Engineer: The target is an HTH cro/C1-type domain-containing protein from Azospirillum, possibly just one domain of it, and the binder is an antibody Fv.

Target: METPPKTDIAAALNRVLLTRKERLRSKNHWAGLAKIPTTTVLDAFKGSNSTIDTLTKLAEGAGMTLAELLAHGDPDWEVQVKIRNTFRSWTIEDVDGLIRLLERRSGPRDSDAS

Starting design: VH: EVQLEQSGAELMKPGASVKISCKATGYTSPKDWIEWIKQRPGHSLEWIGEIFLADGETYYNEKVKGKVTFTADASSNTAYMQLSSLTSEDSAVYYCARGDSELSYWGQGTTLTVSS VL: DIELTQSPATLSVTPGDSVSLSCRASQSIDDDLHWYQQKSHESPRLLIKYASELFSGIPSRFSGSGSGTDFTLSINSVETEDFGVYFCQQEDGHKLTFGGGTKLDIK

A model of the two together, with the target as the first chain:
Amino acid sequence: METPPKTDIAAALNRVLLTRKERLRSKNHWAGLAKIPTTTVLDAFKGSNSTIDTLTKLAEGAGMTLAELLAHGDPDWEVQVKIRNTFRSWTIEDVDGLIRLLERRSGPRDSDAS
Amino acid sequence: EVQLEQSGAELMKPGASVKISCKATGYTSPKDWIEWIKQRPGHSLEWIGEIFLADGETYYNEKVKGKVTFTADASSNTAYMQLSSLTSEDSAVYYCARGDSELSYWGQGTTLTVSS
Amino acid sequence: DIELTQSPATLSVTPGDSVSLSCRASQSIDDDLHWYQQKSHESPRLLIKYASELFSGIPSRFSGSGSGTDFTLSINSVETEDFGVYFCQQEDGHKLTFGGGTKLDIK
């Protein structure tokens, strides 16, 4: 039985620390911002199983949502983070507009019309 | 190179308030935490708290609750520390500093003397 | 709260001596321990970060060792400019904690 792809939590934490290094000056400091024990954070970096509550507190301490934090744990995390940052202020109407534009570009080519 | 320049020495009377500044220069980005440190003559260093220059977020040592207020001016990369209701126990050199877990850069210090 | 205890409080030596300064943490702090030197009328200066990493521009006669709770700053062949006070420091959450200091005096 194949295991599904899974988010790498330890990788996510290291990547958030790197990309937010000016706000998160250390693992210990991040524990302070998240209001959780330093040992809990250090264990999470070692790959220990972390609760959703712990990960939510870490995300909030880093100034992001849990979903955003978890996106840092995927193989394509740089693309996901860039997309999220680029479109942060967009409305659903803006997104729908872009999608309609992309669908026109991806629609049938003139050579397919026969 | 990052440099921290503090305001000059202050001579104050008990009960007054004073505001000490710490201007950061040499930054490519003003997204940094500034630490404030107190040192009384002949004593060790005491962490007072920190402020994030970009948005003014603060954390204080519990021992200074109600005594100290931090503010920041992100446009000028300047942090401020205000001490209220001064007593002789507030006479000290006050440093601002920055770094990661360690403090790599220190201001020159601001001497505060509180006397009657 | 984590406490840092430095010993001895004062150490009197002759230039050329080799010395060791102690810093003990009240609980394990892994290697999150930093050393500073403060000369008379000056701001503290970072010497060693993360227990053993020599900071840029610091002479190689300074070295640090230890992990967990017991840490040592060593000065091989003390020079006249090395006299002053030495502090250790750690970070736990937002909080920075300093040791009481060791004064290095000329004998």

How does it sit?

Analyst: All structures and binding outcomes here are computed, not measured. Numbering is sequential along each chain, with H: and L: marking the heavy and light chains and target residues unprefixed.

Arg25 forms salt bridges with H:Glu35, H:Glu50 and L:Glu91, while Arg23 pairs with H:Glu57. H:Trp33 lies against these arginines, His29 and Leu33. The light chain's CDR-L3 loop hydrogen-bonds to Ser26, Asn28, Gly32 and Thr38.

Engineer: What does L:histidine 94 to glycine do?

Analyst: Predicted affinity holds about level, so histidine stays. Its contacts with Gly32 and Leu33 disappear, but the glycine backbone hydrogen-bonds to Arg25 and Asn28, and H:Asp55 gains a salt bridge to Arg23. The gains and losses may cancel.

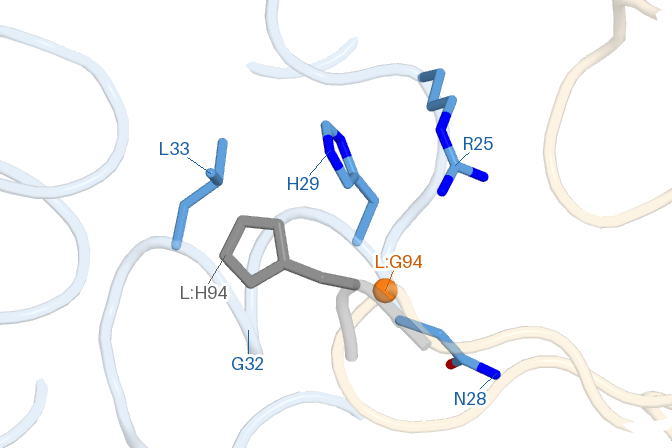
L:histidine 94 to glycine, with the old side chain gray, the new residue orange, and target Arg25, Asn28, Gly32 and Leu33 blue. Throughout, dashed lines are the polar contacts of just the one model drawn; only those that persist from model to model count as bonds in the text.

Engineer: And L:aspartate 92 to leucine?

Analyst: The modelled interaction gets weaker. Leucine touches Thr38 but cannot keep aspartate's hydrogen bond to it, and L:His94 leaves Leu33. A new backbone bond between L:Gly93 and His29 apparently does not compensate.

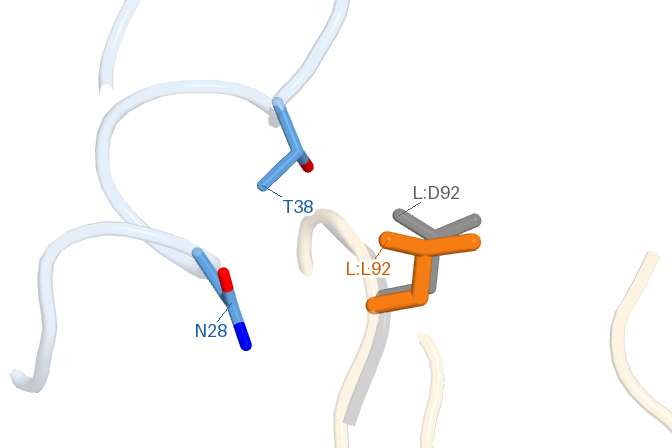
L:aspartate 92 to leucine, beside Asn28 and Thr38.

Engineer: What about H:tryptophan 33 to glutamate?

Analyst: Predicted affinity falls sharply. Tryptophan hydrogen-bonds to the Arg23 backbone and spreads across Arg23, Arg25, His29 and Leu33, whereas the variant has no reliable placement. An acid probably cannot replace that broad ring, even beside arginines.

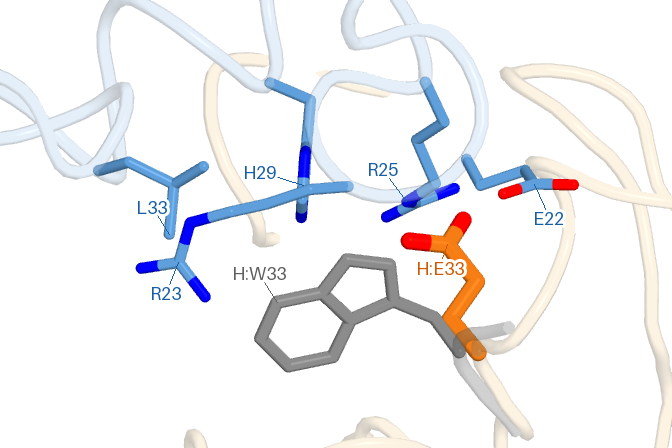
H:tryptophan 33 to glutamate, overlaid on the earlier pose with Arg23, Arg25, His29 and Leu33.

Engineer: H:lysine 31 to tyrosine?

Analyst: This variant is less likely to bind, by the model. Either residue rests against Glu22, so the contacts do not explain it, though lysine's positive charge may suit that acidic neighbour.

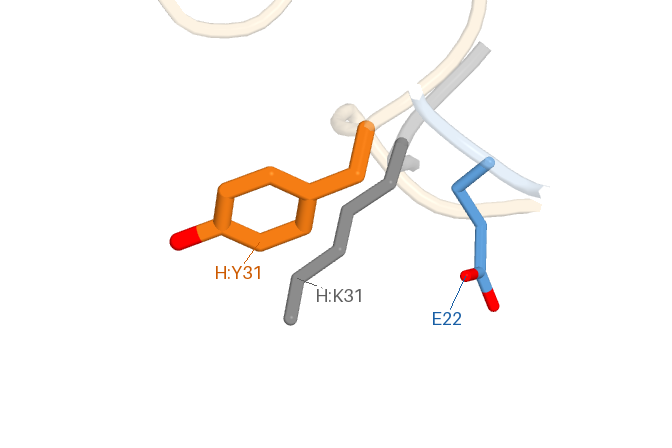
H:lysine 31 to tyrosine, next to Glu22.

Engineer: How does L:leucine 96 to isoleucine fare?

Analyst: The modelled interaction is essentially unchanged, and leucine stays. These similar side chains only graze Arg25.

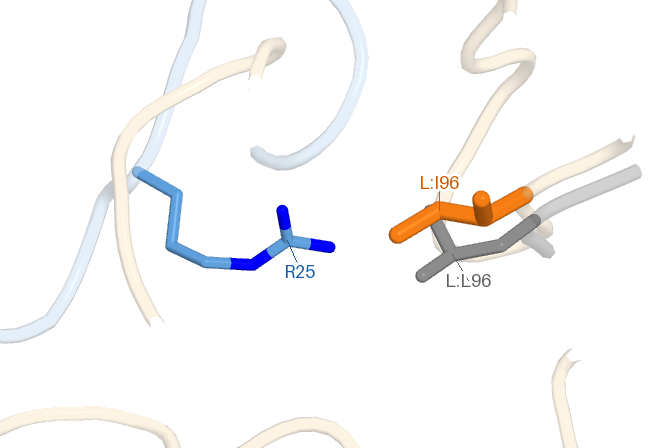
L:leucine 96 to isoleucine, near Arg25.

Engineer: And H:glutamate 35 to tyrosine?

Analyst: Binding becomes far less likely, by the model. The substitution removes a salt-bridge partner of Arg25, and no trustworthy pose emerges. A bulky neutral ring presumably fits poorly among the acids around that arginine.

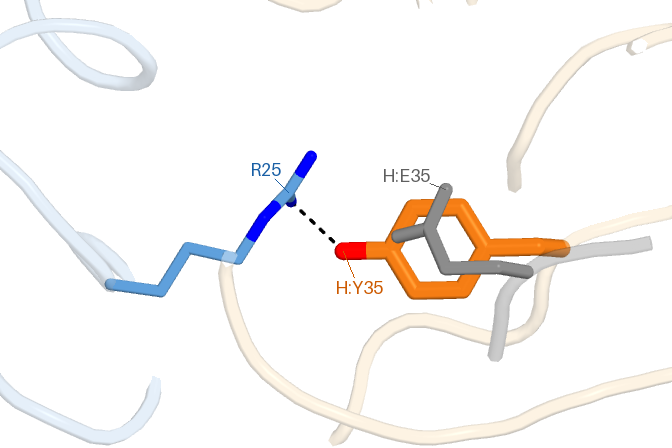
H:glutamate 35 to tyrosine, with Arg25.

Engineer: What happens with L:glycine 93 to arginine?

Analyst: Predicted affinity falls. Arginine keeps a backbone hydrogen bond to Asn28 and touches Ala31 and Gly32, while H:Asp55 pairs with Arg23. However, H:Trp33 loses contact with Arg25, and hydrogen bonds from L:Asp32 to Asn28 and L:Glu91 to Ser26 break. This particular side chain seems to unsettle its neighbours.

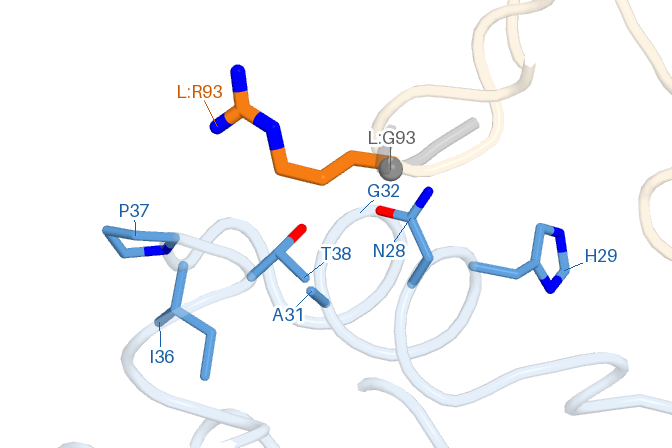
L:glycine 93 to arginine, near Asn28, Ala31 and Gly32.

Engineer: H:aspartate 32 to asparagine?

Analyst: Predicted affinity rises, and this variant becomes the working design. Either residue only brushes Glu22, so direct contacts offer no explanation. Removing a negative charge near that glutamate may ease repulsion.

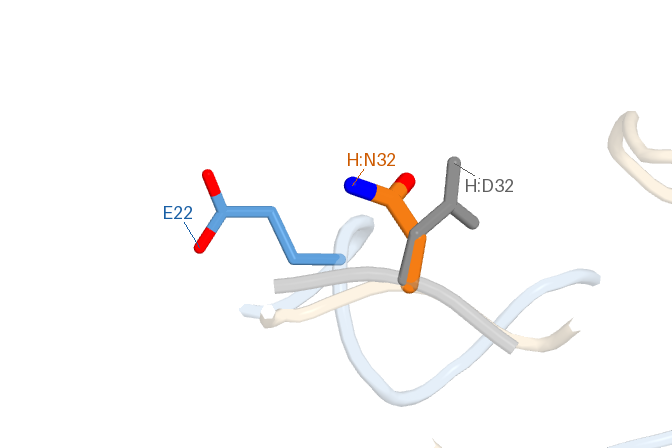
H:aspartate 32 to asparagine, beside Glu22.

Engineer: What about H:glutamate 57 to phenylalanine?

Analyst: The modelled interaction gets much weaker. The Arg23 salt bridge gives way to ring contacts with Arg23, Leu33 and Gly61. Some packing is added elsewhere, but H:Trp33 loses Arg25, H:Glu50 its hydrogen bond to His29, and L:Asp30 a salt bridge to Lys46. Extra packing seems a poor trade for those pairings.

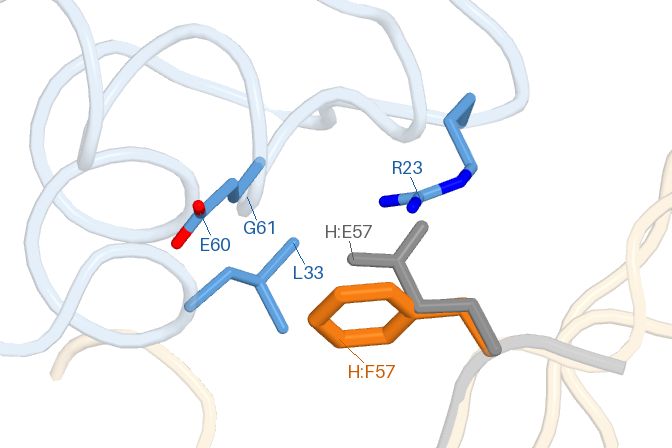
H:glutamate 57 to phenylalanine, with the old binder overlaid on the new pose near Arg23, Leu33 and Gly61.

Engineer: And L:glutamate 91 to glutamine?

Analyst: Predicted affinity hardly moves, so glutamate stays. Glutamine gives up the Arg25 salt bridge but keeps the hydrogen bonds to Ser26 and Asn28. L:Gly93 loses a bond to Thr38, while H:Glu35 and H:Gly99 add contacts with Arg25. The charge here appears dispensable.

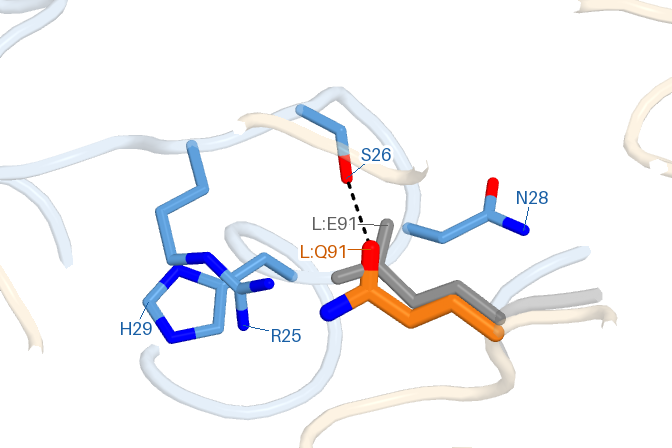
L:glutamate 91 to glutamine, among Arg25, Ser26, Asn28 and His29.

Engineer: How does L:glycine 93 to methionine fare?

Analyst: The modelled interaction gets stronger, and methionine joins the working design. It lies along Lys35, Ile36 and Pro37, retaining the backbone bond to Thr38. The Asn28 backbone bond passes to L:His94, which gains His29 but loses Leu33 and its hydrogen bond to Gly32. A flexible nonpolar chain probably suits this loop better than charged arginine does.

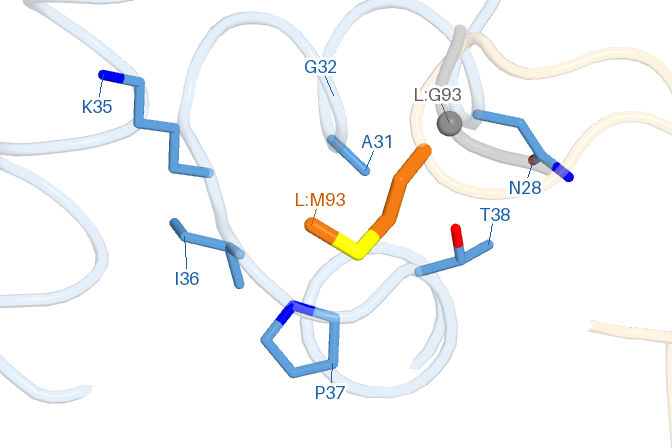
L:glycine 93 to methionine, with Asn28, Lys35, Ile36, Pro37 and Thr38.

Engineer: What does H:glutamate 57 to phenylalanine do on this background?

Analyst: Predicted affinity falls again, though less steeply. The ring touches Arg23 without balancing its charge, and H:Asp100 loses a salt bridge to Lys21. Both results suggest that an acid suits this position.

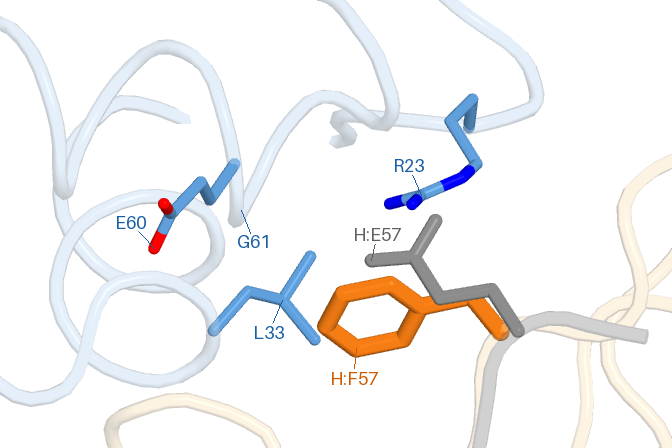
H:glutamate 57 to phenylalanine, with the old binder superposed on the new pose by Arg23 and Leu33.

Engineer: H:tyrosine 59 to phenylalanine?

Analyst: It is about as likely to bind, by the model, and tyrosine stays. Either ring leans on Leu33, so the hydroxyl seems to add little.

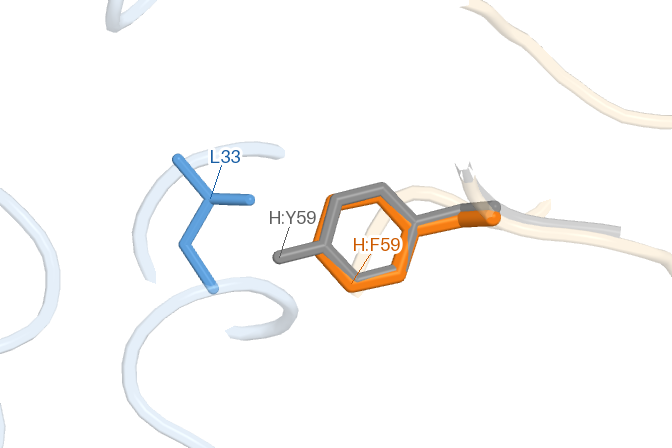
H:tyrosine 59 to phenylalanine, beside Leu33.

Engineer: And L:histidine 94 to glycine on this background?

Analyst: Now predicted affinity rises, and the working design takes the glycine. Backbone bonds to Arg25 and Asn28 persist, while histidine's contacts with His29 and Gly32 go, as does H:Asp100's bridge to Lys21. Those losses do not explain a gain. With L:Met93 adjacent, glycine may adopt the bonding geometry with less strain.

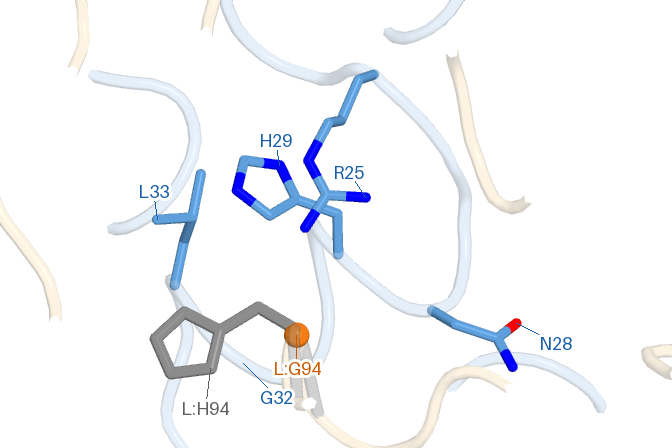
L:histidine 94 to glycine, near Arg25, Asn28, His29 and Gly32.

Engineer: What about L:glutamate 91 to histidine?

Analyst: The model makes this variant far less likely to bind. Glutamate engages Arg25, Ser26, Asn28 and His29, but with histidine the complex cannot be placed with confidence. Since glutamine is tolerated earlier, the ring's shape is a likelier cause than the lost charge.

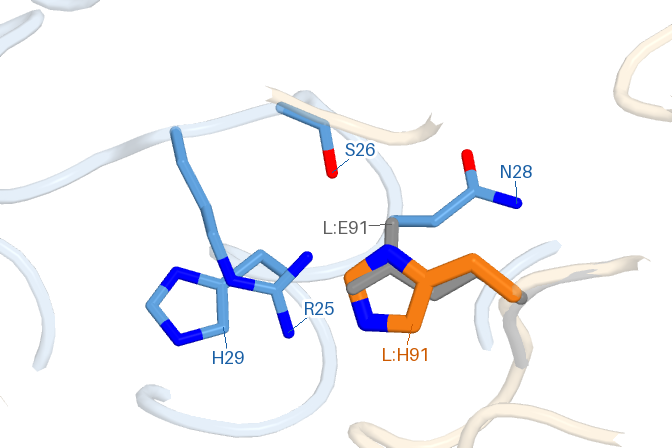
L:glutamate 91 to histidine, overlaid on the earlier pose with Arg25, Ser26, Asn28 and His29.

Engineer: L:phenylalanine 55 to histidine?

Analyst: Predicted affinity is about the same, and phenylalanine stays. Neither residue makes lasting contact with the target.

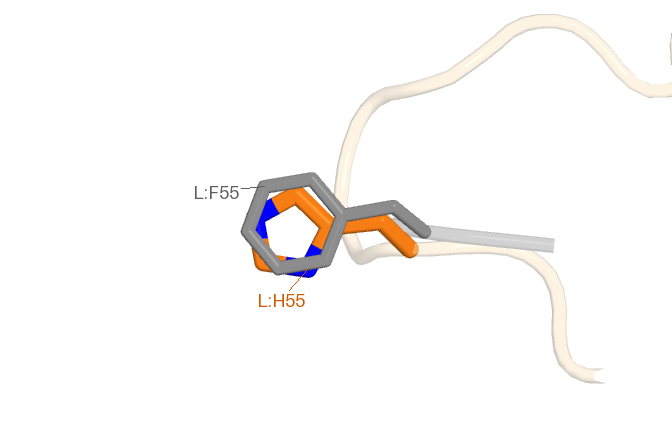
L:phenylalanine 55 to histidine, with no target residue close enough to draw.

Engineer: And H:phenylalanine 52 to arginine?

Analyst: The modelled interaction holds roughly steady, so phenylalanine is kept. Its ring touches Glu22 and Arg23, whereas arginine hydrogen-bonds to the Glu22 backbone and brings a like charge against Arg23. H:Asp55 loses its bridge to Arg23, and H:Pro30 replaces H:Lys31 against Glu22. The new bond may offset the electrostatic cost.

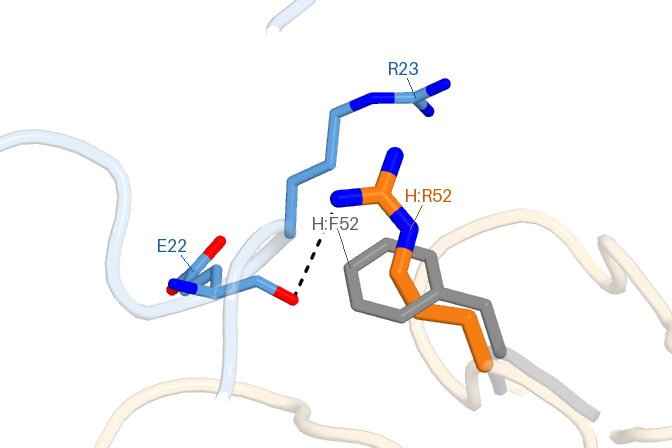
H:phenylalanine 52 to arginine, beside Glu22 and Arg23.

Engineer: Which design comes out best overall?

Analyst: The one carrying H:Asn32, L:Met93 and L:Gly94. Its predicted affinity is far above the starting design's, and its interface is modelled with confidence.

Final design: VH: EVQLEQSGAELMKPGASVKISCKATGYTSPKNWIEWIKQRPGHSLEWIGEIFLADGETYYNEKVKGKVTFTADASSNTAYMQLSSLTSEDSAVYYCARGDSELSYWGQGTTLTVSS VL: DIELTQSPATLSVTPGDSVSLSCRASQSIDDDLHWYQQKSHESPRLLIKYASELFSGIPSRFSGSGSGTDFTLSINSVETEDFGVYFCQQEDMGKLTFGGGTKLDIK

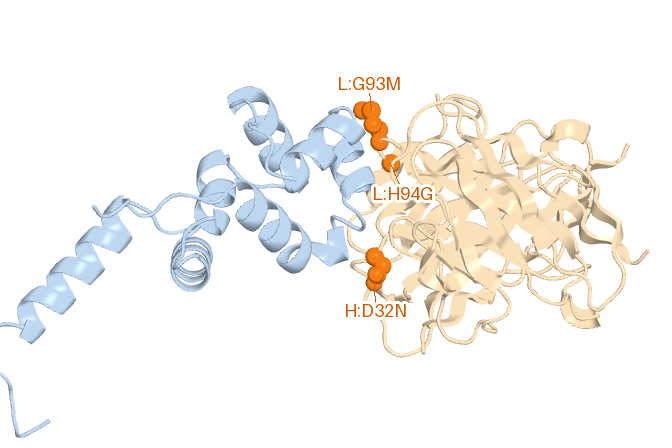
The whole final complex, with the target pale blue, the binder pale orange and side chains that differ from the start as orange spheres.

Engineer: So what does this target want from a binder?

Analyst: The predictions favor a broad aromatic and a set of acids around its arginines: H:Trp33 against Arg23 and Arg25, H:Glu35 at Arg25, and H:Glu57 at Arg23. H:Glu50 and H:Asp55 join that network, though no variant tests them. Near Glu22, they prefer H:Lys31 and neutral H:Asn32.

In CDR-L3, they favor glutamate or glutamine at L:91, hydrogen-bonding aspartate at L:92, and flexible, nonpolar methionine at L:93 against Lys35 to Pro37. Glycine at L:94 helps once the other retained substitutions are present, so a neutral change can merit another look.

They disfavor shrinking H:Trp33 to an acid, putting arginine at L:93, trading the Thr38 hydrogen bond for nonpolar contact, and placing rings at H:31, H:35, H:57 or L:91.